A lysine on a strand of the toxin HicA reaches in among the loops of an antibody Fv, where aromatic rings and hydrogen-bonding groups surround it. More lysines and arginines line that strand and a nearby helix, making the site strongly basic.

Target: MRKLRDIKGREVVKAFMKTGGVKRKGKGDHINIKMPNGQIITIPESKKIKIGLLKAAIRKAGLTEEEFIELL

Starting Fv: VH: QVQLVQSGAEVKKPGASVKVSCKGSGYTITDYDMHWVRQAPGQRLEWIGEILTDLEVPYYNQKFKGRVTLTVDISASTAYMELSSLRSEDTAVYYCARESKDSGGIYYIDVWGQGTLVTVSS VL: DVVMTQSPLSLPVTPGEPASISCRSSQSVVNDGGKIWLNWYLQKPGQSPQLLIYGVSNRFSGVPDRFSGSGSGTDFTLKISRVEAEDVGVYYCMQNLEVPYTFGQGTKVEIK

A model of the two together, with the target as the first chain:
Amino acid sequence: MRKLRDIKGREVVKAFMKTGGVKRKGKGDHINIKMPNGQIITIPESKKIKIGLLKAAIRKAGLTEEEFIELL
Amino acid sequence: QVQLVQSGAEVKKPGASVKVSCKGSGYTITDYDMHWVRQAPGQRLEWIGEILTDLEVPYYNQKFKGRVTLTVDISASTAYMELSSLRSEDTAVYYCARESKDSGGIYYIDVWGQGTLVTVSS
Amino acid sequence: DVVMTQSPLSLPVTPGEPASISCRSSQSVVNDGGKIWLNWYLQKPGQSPQLLIYGVSNRFSGVPDRFSGSGSGTDFTLKISRVEAEDVGVYYCMQNLEVPYTFGQGTKVEIK
């Protein structure tokens, strides 16, 4: 089972888009994702995402960590 | 000089698949994302999807999800688009196109392949 | 999806005269950093599209200064100050703020 370490922001964007997220260009190197639950999640695209930020993004997306891992 | 050269025209029957290649030269393919766009006769341009060439991660227009597969062979500097379950309305010119950015972080598609005509007819 | 609507769809012009093409988007193409994600392409007869203007008003390298772009929010304009014979073709606006990226219907510019 893959863990929530060493994940780049681009991989997070891909996972969220699989659940119906809509990718938008954000400020700087950030990507905004409009989620079906009405939330907008902002991800730094070009670097490894810090685990605290990743866990918060997963919760905001309305996913469990296990559901997110299956989308990777 | 930066150049994208696509494979030649294809004629297909409904239900078949087509795979179009796009070879990049004059630059390093993993430095730029690759987009695919099509244009049916007399119609507007239509975005099919993109592939993050460094991570080999595709994103698709939901209209085509399930029928389109975008891949890249980094060692050959070549991107591919495969479209399955072809229908007559898939008759179009298919383009690959490279996305660049300026120093201010604004992205734009700057280089296009020459286009590949795919004709789907019975 | 963001719908891009161009007018006019056909634009016959006399060489040496100005031309103007309008593009409207169904929603704002401005991101949270205030940047405008609106581009203009020219497709000459029998050719691939070529970039003219990106980010609403930035001329791409090698594009003559008779081409200029302007606008804000949802309302955009491409201007050609003096049309030349080589400018014939179909002009498309395009938004690249949010996927799927979308193009206008095209404006066919041709010599009278």
């Amino acid at each position: 089972m893959r863990k929530l370490r060493d994940i780049k922001g681009r991989e997070v964007v891909k996972a969220f888009m699989k659940t119906g997220g809509v990718k938008r260009k954000g400020k700087g190197d950030h990507i905004n994702i409009k989620m079906p639950n009405g939330q907008i999640i902002t991800i730094p695209e070009s670097k490894k995402i810090k685990i605290g930020l990743l866990k918060a993004a997963i919760r905001k997306a309305g996913l469990t960590e296990e559901e997110f891992i299956e989308l990777l | 000089q930066v150049q994208l050269v696509q494979s030649g025209a294809e004629v297909k029957k409904p239900g078949a698949s087509v795979k179009v290649s796009c070879k990049g030269s004059g630059y390093t393919i993993t430095d730029y994302d690759m987009h695919w766009v099509r244009q049916a006769p007399g119609q507007r341009l239509e975005w099919i999807g993109e592939i993050l060439t460094d991570l080999e991660v595709p994103y698709y227009n939901q209209k085509f999800k399930g029928r389109v597969t975008l891949t890249v062979d980094i060692s050959a500097s070549t991107a591919y688009m495969e479209l399955s379950s072809l229908r007559s309305e898939d008759t179009a010119v298919y383009y690959c196109a490279r996305e660049s950015k300026d120093s201010g972080g604004i992205y734009y598609i700057d280089v296009w392949g020459q286009g590949t005509l795919v004709t789907v007819s019975s | 999806d963001v719908v891009m609507t161009q007018s006019p769809l056909s634009l016959p012009v006399t060489p040496g005269e100005p031309a103007s093409i309008s593009c409207r988007s169904s929603q704002s193409v401005v991101n949270d950093g205030g940047k405008i994600w609106l581009n203009w392409y020219l497709q000459k007869p029998g050719q691939s599209p070529q970039l003219l203007i990106y980010g609403v008003s930035n001329r791409f390298s090698g594009v003559p200064d008779r081409f200029s772009g302007s606008g804000s929010g949802t309302d955009f304009t491409l201007k050609i100050s003096r049309v030349e014979a080589e400018d014939v073709g179909v002009y498309y606006c395009m938004q690249n703020l949010e996927v799927p990226y979308t193009f206008g219907q095209g404006t066919k510019v041709e010599i009278k």

All structures and binding effects here are computed predictions, not laboratory measurements. Binder residues carry H: (heavy) or L: (light), while target residues, such as that central Lys25, have no prefix. Numbering is sequential along each chain.

## Mutant 1

The H:Pro58Ala, H:Tyr107Arg mutant is predicted to bind far less avidly than the starting sequence, which stays the parent. H:Pro58 only grazes Lys14, while H:Tyr107 rests against Lys25. An arginine there may be repelled by the lysine, but no reliable structure emerges to check this.

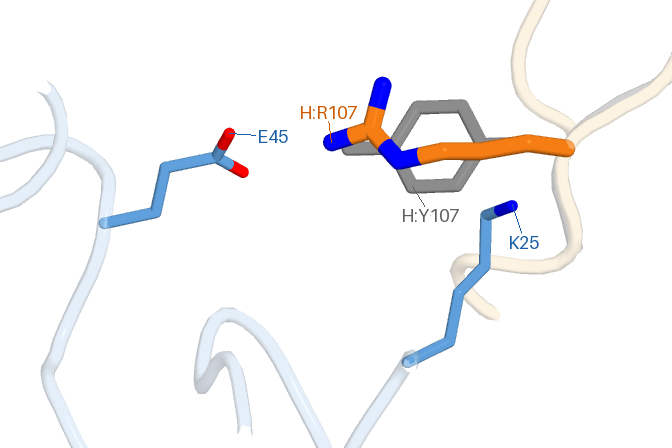
H:Tyr107Arg overlaid on the parent pose near Lys25 and Glu45, with the old side chain gray, the new one orange and target residues blue. Here and below, any dashes link polar atoms that lie close in one sampled model; a bond that most other predictions lack is treated as absent in the text.

## Mutant 2

With H:Tyr59Phe and L:Tyr101Thr, computed engagement fades sharply. H:Tyr59 lies along the helix and hydrogen-bonds to the backbone of Arg10 and Lys14; L:Tyr101 hydrogen-bonds to Lys25. The mutant cannot be placed confidently, but phenylalanine lacks the hydroxyl and threonine probably lacks the reach.

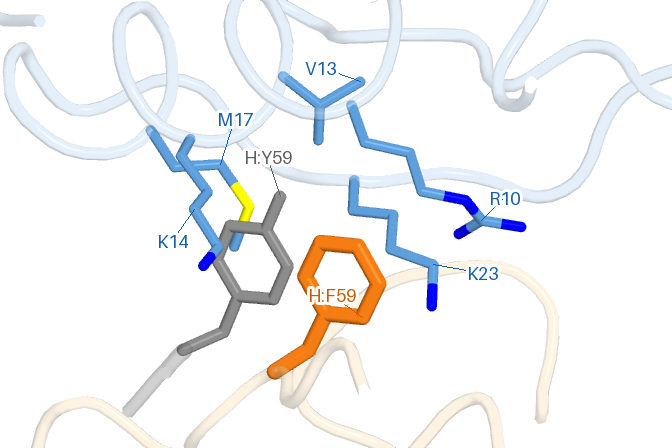
H:Tyr59Phe beside Arg10, Val13, Lys14, Met17 and Lys23.

## Mutant 3

With H:Glu99Trp and H:Tyr107Gln, the predicted hold loosens greatly. In the parent, H:Glu99 brushes Lys25 and H:Tyr107 leans on it. The new contacts are uncertain; replacing an acid with a bulky indole may crowd the lysine and remove a favorable charge.

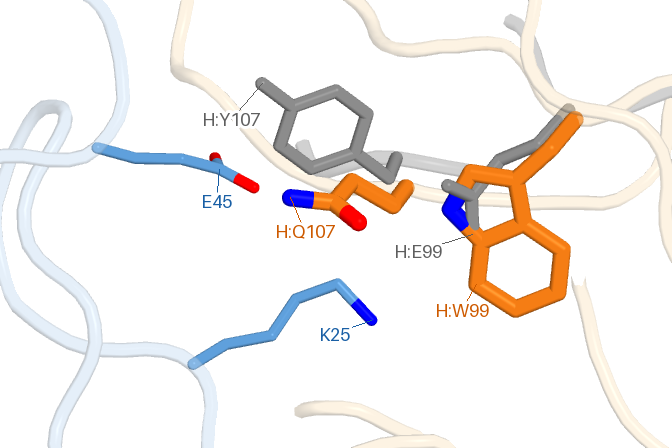
H:Glu99Trp and H:Tyr107Gln on the parent pose, near Lys25 and Glu45.

## Mutant 4

The H:Asp54Glu, H:Tyr59Phe mutant is predicted to bind less avidly than the parent sequence. H:Asp54 forms a salt bridge with Arg10, and glutamate keeps that charge on a longer arm. No dependable pose results, but a second setback with H:Tyr59Phe suggests that the hydroxyl matters.

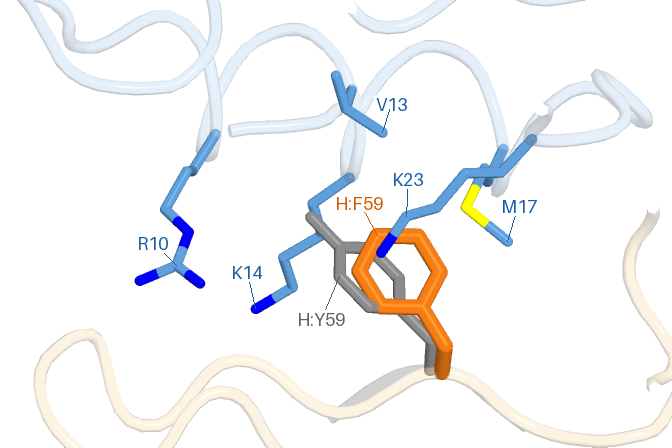
H:Tyr59Phe on the parent pose, with Arg10, Val13, Lys14 and Met17.

## Mutant 5

With H:Tyr107Gly and L:Asp32Ser, engagement is expected to fall steeply. Glycine leaves no side chain to meet Lys25. L:Asp32 touches Gly26 and hydrogen-bonds to the Lys27 backbone, which a shorter, neutral serine may fail to do, although the mutant's placement is unresolved.

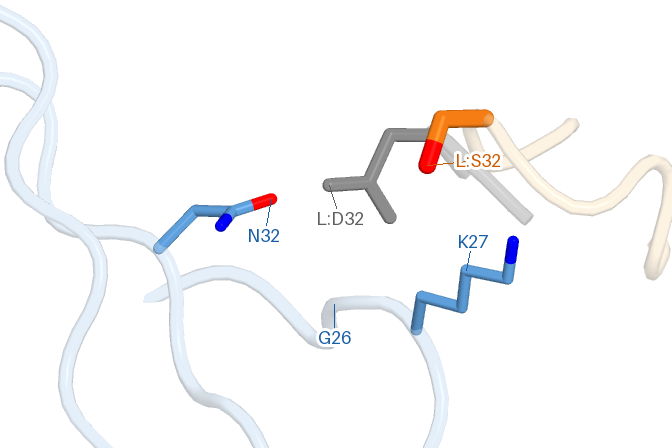
L:Asp32Ser on the parent pose, near target Gly26, Lys27 and Asn32.

## Mutant 6

With L:Asn96Arg and L:Leu97Phe, the modelled grip slackens greatly. Both original residues hydrogen-bond to Lys25 through their backbones, and L:Leu97 also nestles against Arg24 and Lys25. Larger side chains might displace this loop, and arginine adds positive charge, but there is no trustworthy structure to inspect.

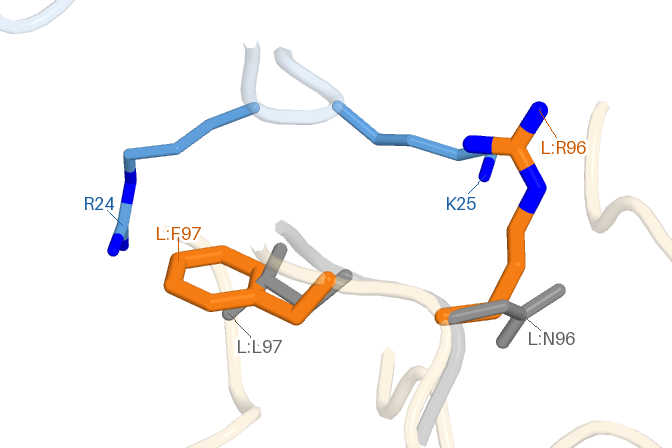
L:Asn96Arg and L:Leu97Phe on the parent pose, beside Arg24 and Lys25.

## Mutant 7

The H:Leu52Val, L:Glu98Trp mutant is expected to bind far less avidly than the parent sequence. H:Leu52 contacts Arg10, and L:Glu98 forms salt bridges with Arg24 and Lys34. The new arrangement is unclear, though valine shortens the reach and tryptophan cannot form salt bridges.

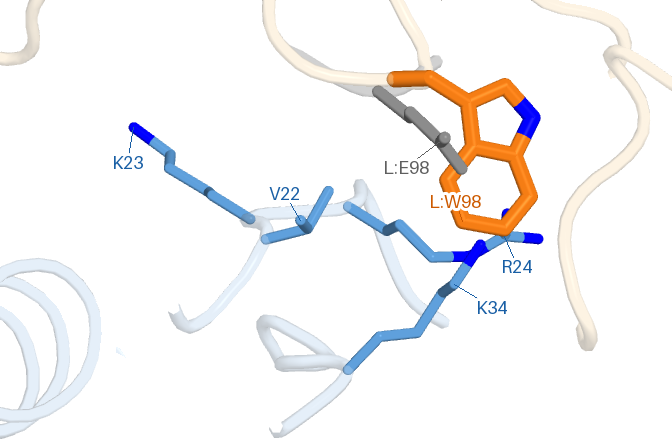
L:Glu98Trp on the parent pose, with Val22, Lys23, Arg24 and Lys34.

## Mutant 8

With L:Leu97Phe and L:Glu98Gly, predicted engagement fades markedly. Phenylalanine enlarges the side chain against Arg24 and Lys25, while glycine removes the acid serving Arg24 and Lys34. Lost charge pairing would fit mutant 7 too, though neither yields a credible pose.

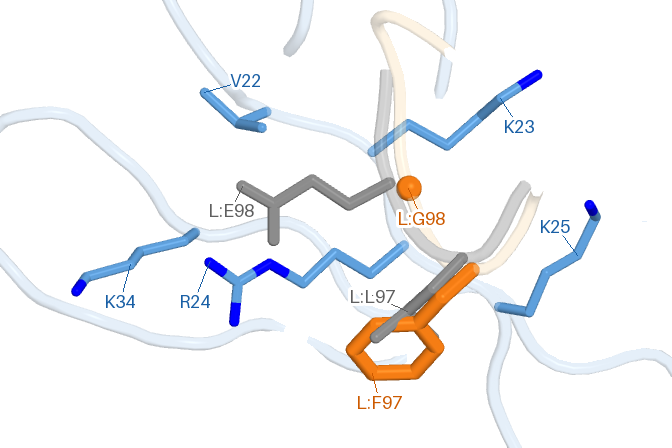
L:Leu97Phe and L:Glu98Gly beside Val22 through Lys25 and Lys34.

## Mutant 9

With H:Val57Phe and H:Tyr107Arg, the computed hold loosens greatly. H:Val57 sits against Lys14, and H:Tyr107 against Lys25. The new contacts are undetermined; as in mutant 1, arginine beside Lys25 is a suspect, but neither mutation is tested alone.

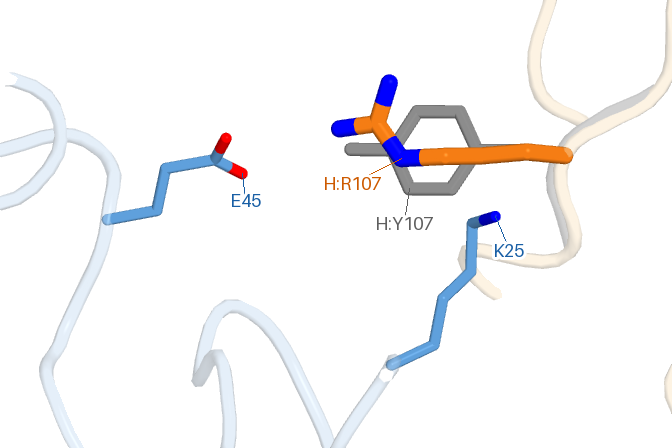
H:Tyr107Arg on the parent pose, near Lys25 and Glu45.

## Mutant 10

The L:Asn31Asp, L:Val99Trp mutant is predicted to bind far less avidly than the parent sequence. L:Asn31 hydrogen-bonds to the backbone of Lys25 and Gly26, and L:Val99 pairs backbone to backbone with Lys23. Aspartate loses the amide donor and tryptophan may not fit, though no firm pose confirms either explanation.

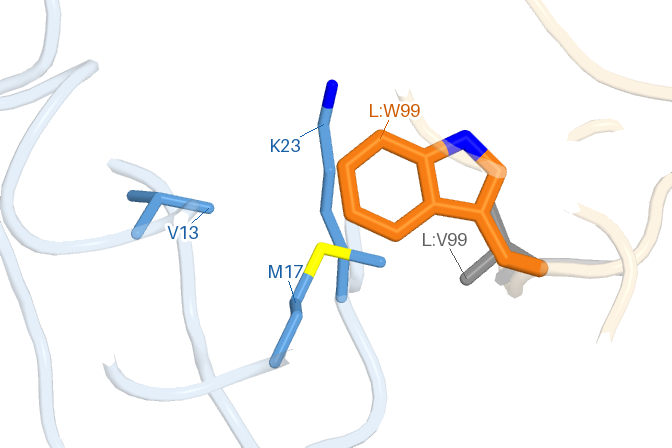
L:Val99Trp on the parent pose, with Val13, Met17 and Lys23.

## Mutant 11

With H:Val57Phe and H:Gly105Tyr, modelled engagement intensifies greatly. Where valine meets only Lys14, H:Phe57 spreads across Lys14, Met17 and Lys18, whose methionine and lysine hydrocarbon stems suit a ring. H:Tyr105 reaches Gly28 and Asp29, where glycine has no lasting contact. Some packing is lost: H:Leu52 with Arg10, H:Tyr59 with Lys14, and L:Leu97 with Lys25.

Credit cannot be divided, but H:Phe57 is evidently acceptable here, pointing toward H:Tyr107Arg as the trouble in mutant 9. This mutant becomes the parent sequence.

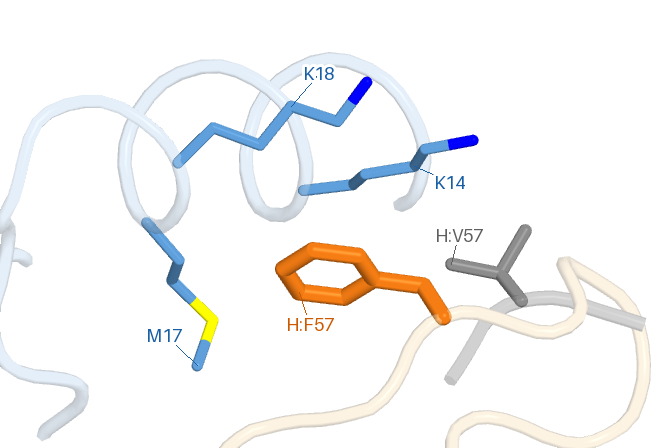
H:Val57Phe beside Lys14, Met17 and Lys18.

## Mutant 12

With L:Asn31Phe and L:Asn96Arg, the predicted hold weakens sharply. L:Asn31 hydrogen-bonds to the Gly26 backbone, which a phenyl ring cannot do. Arginine again puts positive charge where the binder's backbone meets Lys25. Either could be responsible, as the bound geometry is uncertain.

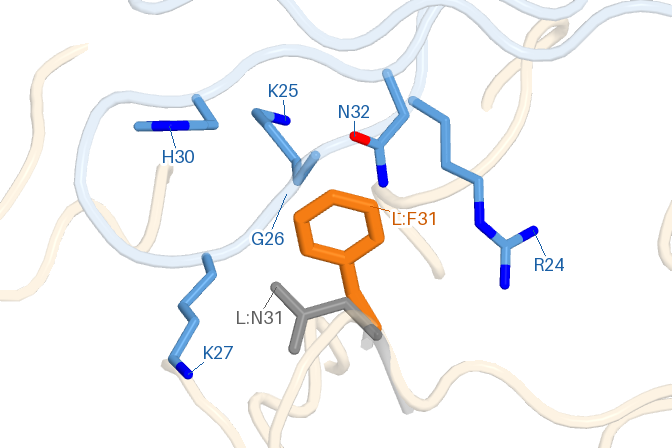
L:Asn31Phe on the parent pose, near Arg24 through Lys27, His30 and Asn32.

## Mutant 13

The H:Phe57Gln, L:Val99Tyr mutant is expected to bind far less avidly than the parent sequence. Glutamine gives up the ring covering Lys14, Met17 and Lys18, and tyrosine replaces a compact valine against Val22 and Lys23. No convincing pose emerges, but crowding at L:99 would also fit mutant 10.

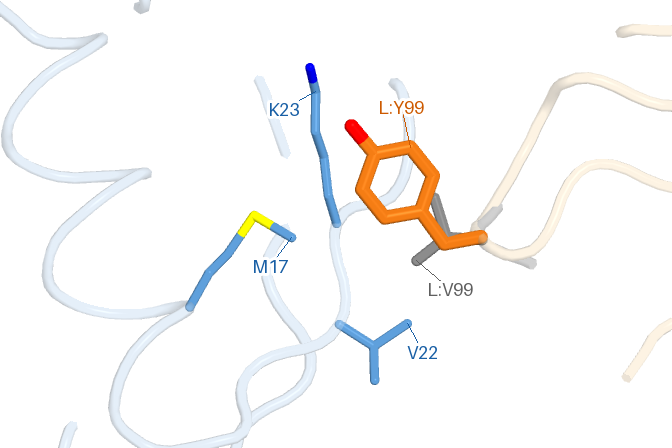
L:Val99Tyr beside Met17, Val22 and Lys23.

## Mutant 14

With H:Tyr107Ser and L:Trp37Tyr, engagement is predicted to intensify. In the parent, H:Tyr107 lies against Lys25 and hydrogen-bonds to Glu45. Serine instead hydrogen-bonds to Lys25, while L:Tyr37 preserves the tryptophan's contact with that lysine. Salt bridges appear from H:Glu99 to Lys25 and from H:Lys101 to Glu45, and H:Asp54 settles against Arg10.

The smaller side chains may let charged partners approach, with serine offering a short polar group that glycine, glutamine and arginine do not. Both mutations carry forward.

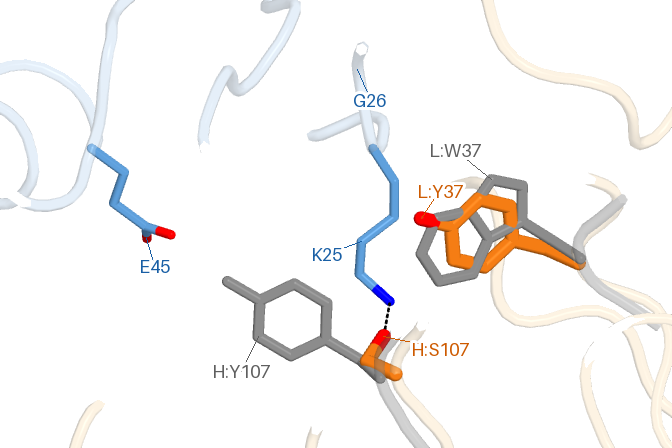
H:Tyr107Ser and L:Trp37Tyr with Lys25, Gly26 and Glu45.

## Mutant 15

With H:Leu52Trp and H:Thr53Pro, the modelled hold tightens. In this parent, leucine touches only Arg10; the broad indole covers Arg10, Val13, Lys14 and Met17. H:Leu55 also gains a backbone hydrogen bond to Lys14. Neither threonine nor proline at H:53 makes steady target contact, so any contribution is probably through loop shape. Both mutations join the parent sequence.

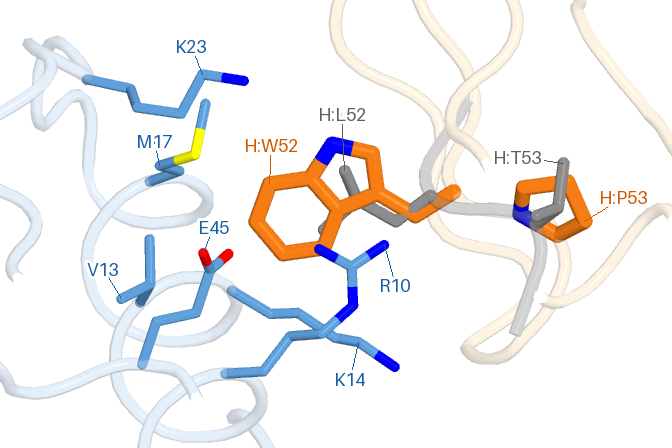
H:Leu52Trp and H:Thr53Pro with Arg10, Val13, Lys14 and Met17.

## Mutant 16

The H:Asp33Trp, H:Glu50Asp mutant is expected to bind far less avidly than the parent sequence. The original acids pair with Arg10 and Lys23, respectively. The mutant adopts a different pose, with H:Trp33 against Lys34, Gly38 and Ile40, and H:Asp50 bridging to Arg24 and Lys34. The original salt bridges may therefore help set the binder's orientation.

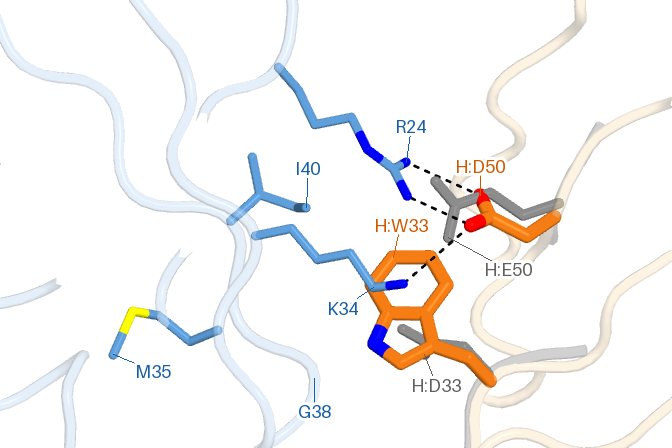
H:Asp33Trp and H:Glu50Asp, with the parent overlaid on the mutant's pose, near Arg24, Lys34, Met35, Gly38 and Ile40.

## Mutant 17

With H:Glu50Met and H:Leu55Met, computed engagement fades sharply. H:Met50 only skims Lys23, and the salt bridge is gone. H:Met55 still lies against Arg10, Glu11 and Lys14 but lacks the backbone hydrogen bond to Lys14. H:Trp52 trades Lys14 and Met17 for Lys23, and H:Asp54 loses its packing against Arg10. Lost charge pairing and poorer helix coverage may both contribute.

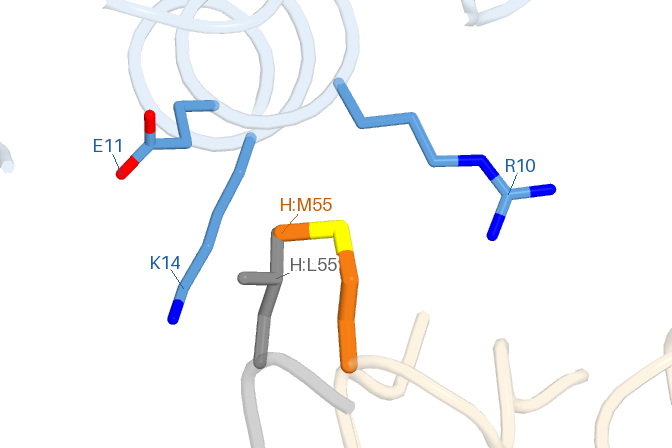
H:Leu55Met beside Arg10, Glu11 and Lys14.

## What the predictions favor

The best design is mutant 15, predicted to bind far better than the start, with a confidently modelled interface. It carries H:Leu52Trp, H:Thr53Pro, H:Val57Phe, H:Gly105Tyr, H:Tyr107Ser and L:Trp37Tyr.

Final Fv: VH: QVQLVQSGAEVKKPGASVKVSCKGSGYTITDYDMHWVRQAPGQRLEWIGEIWPDLEFPYYNQKFKGRVTLTVDISASTAYMELSSLRSEDTAVYYCARESKDSGYISYIDVWGQGTLVTVSS VL: DVVMTQSPLSLPVTPGEPASISCRSSQSVVNDGGKIYLNWYLQKPGQSPQLLIYGVSNRFSGVPDRFSGSGSGTDFTLKISRVEAEDVGVYYCMQNLEVPYTFGQGTKVEIK

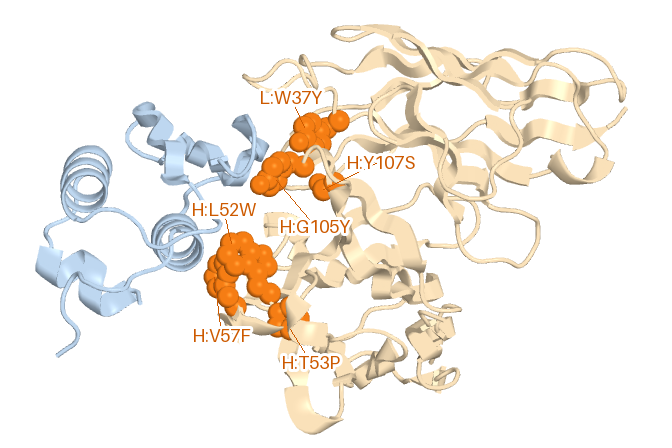
The final complex, with the target pale blue, the binder pale orange and side chains that differ from the start as orange spheres.

Because every mutation comes paired, preferences at single positions are inferences. The predictions favor acids facing the basic residues: H:Asp33 and H:Asp54 at Arg10, H:Glu50 at Lys23, H:Glu99 at Lys25, and L:Glu98 at Arg24 and Lys34. They favor aromatic side chains on the helix around Lys14 and Met17 (H:Trp52, H:Phe57, and H:Tyr59 with its hydroxyl) and on the loop at Gly28 and Asp29 (H:Tyr105). Around Lys25, they prefer a small polar H:Ser107 alongside L:Tyr37 and L:Tyr101.

The light chain follows the target backbone from Lys23 to Lys27, and fares best in the models with L:Asn31, L:Asp32, L:Asn96, L:Leu97 and L:Val99 intact. The predictions disfavor extra bulk along that stretch, arginine near Lys25, and removal of the acids that form salt bridges.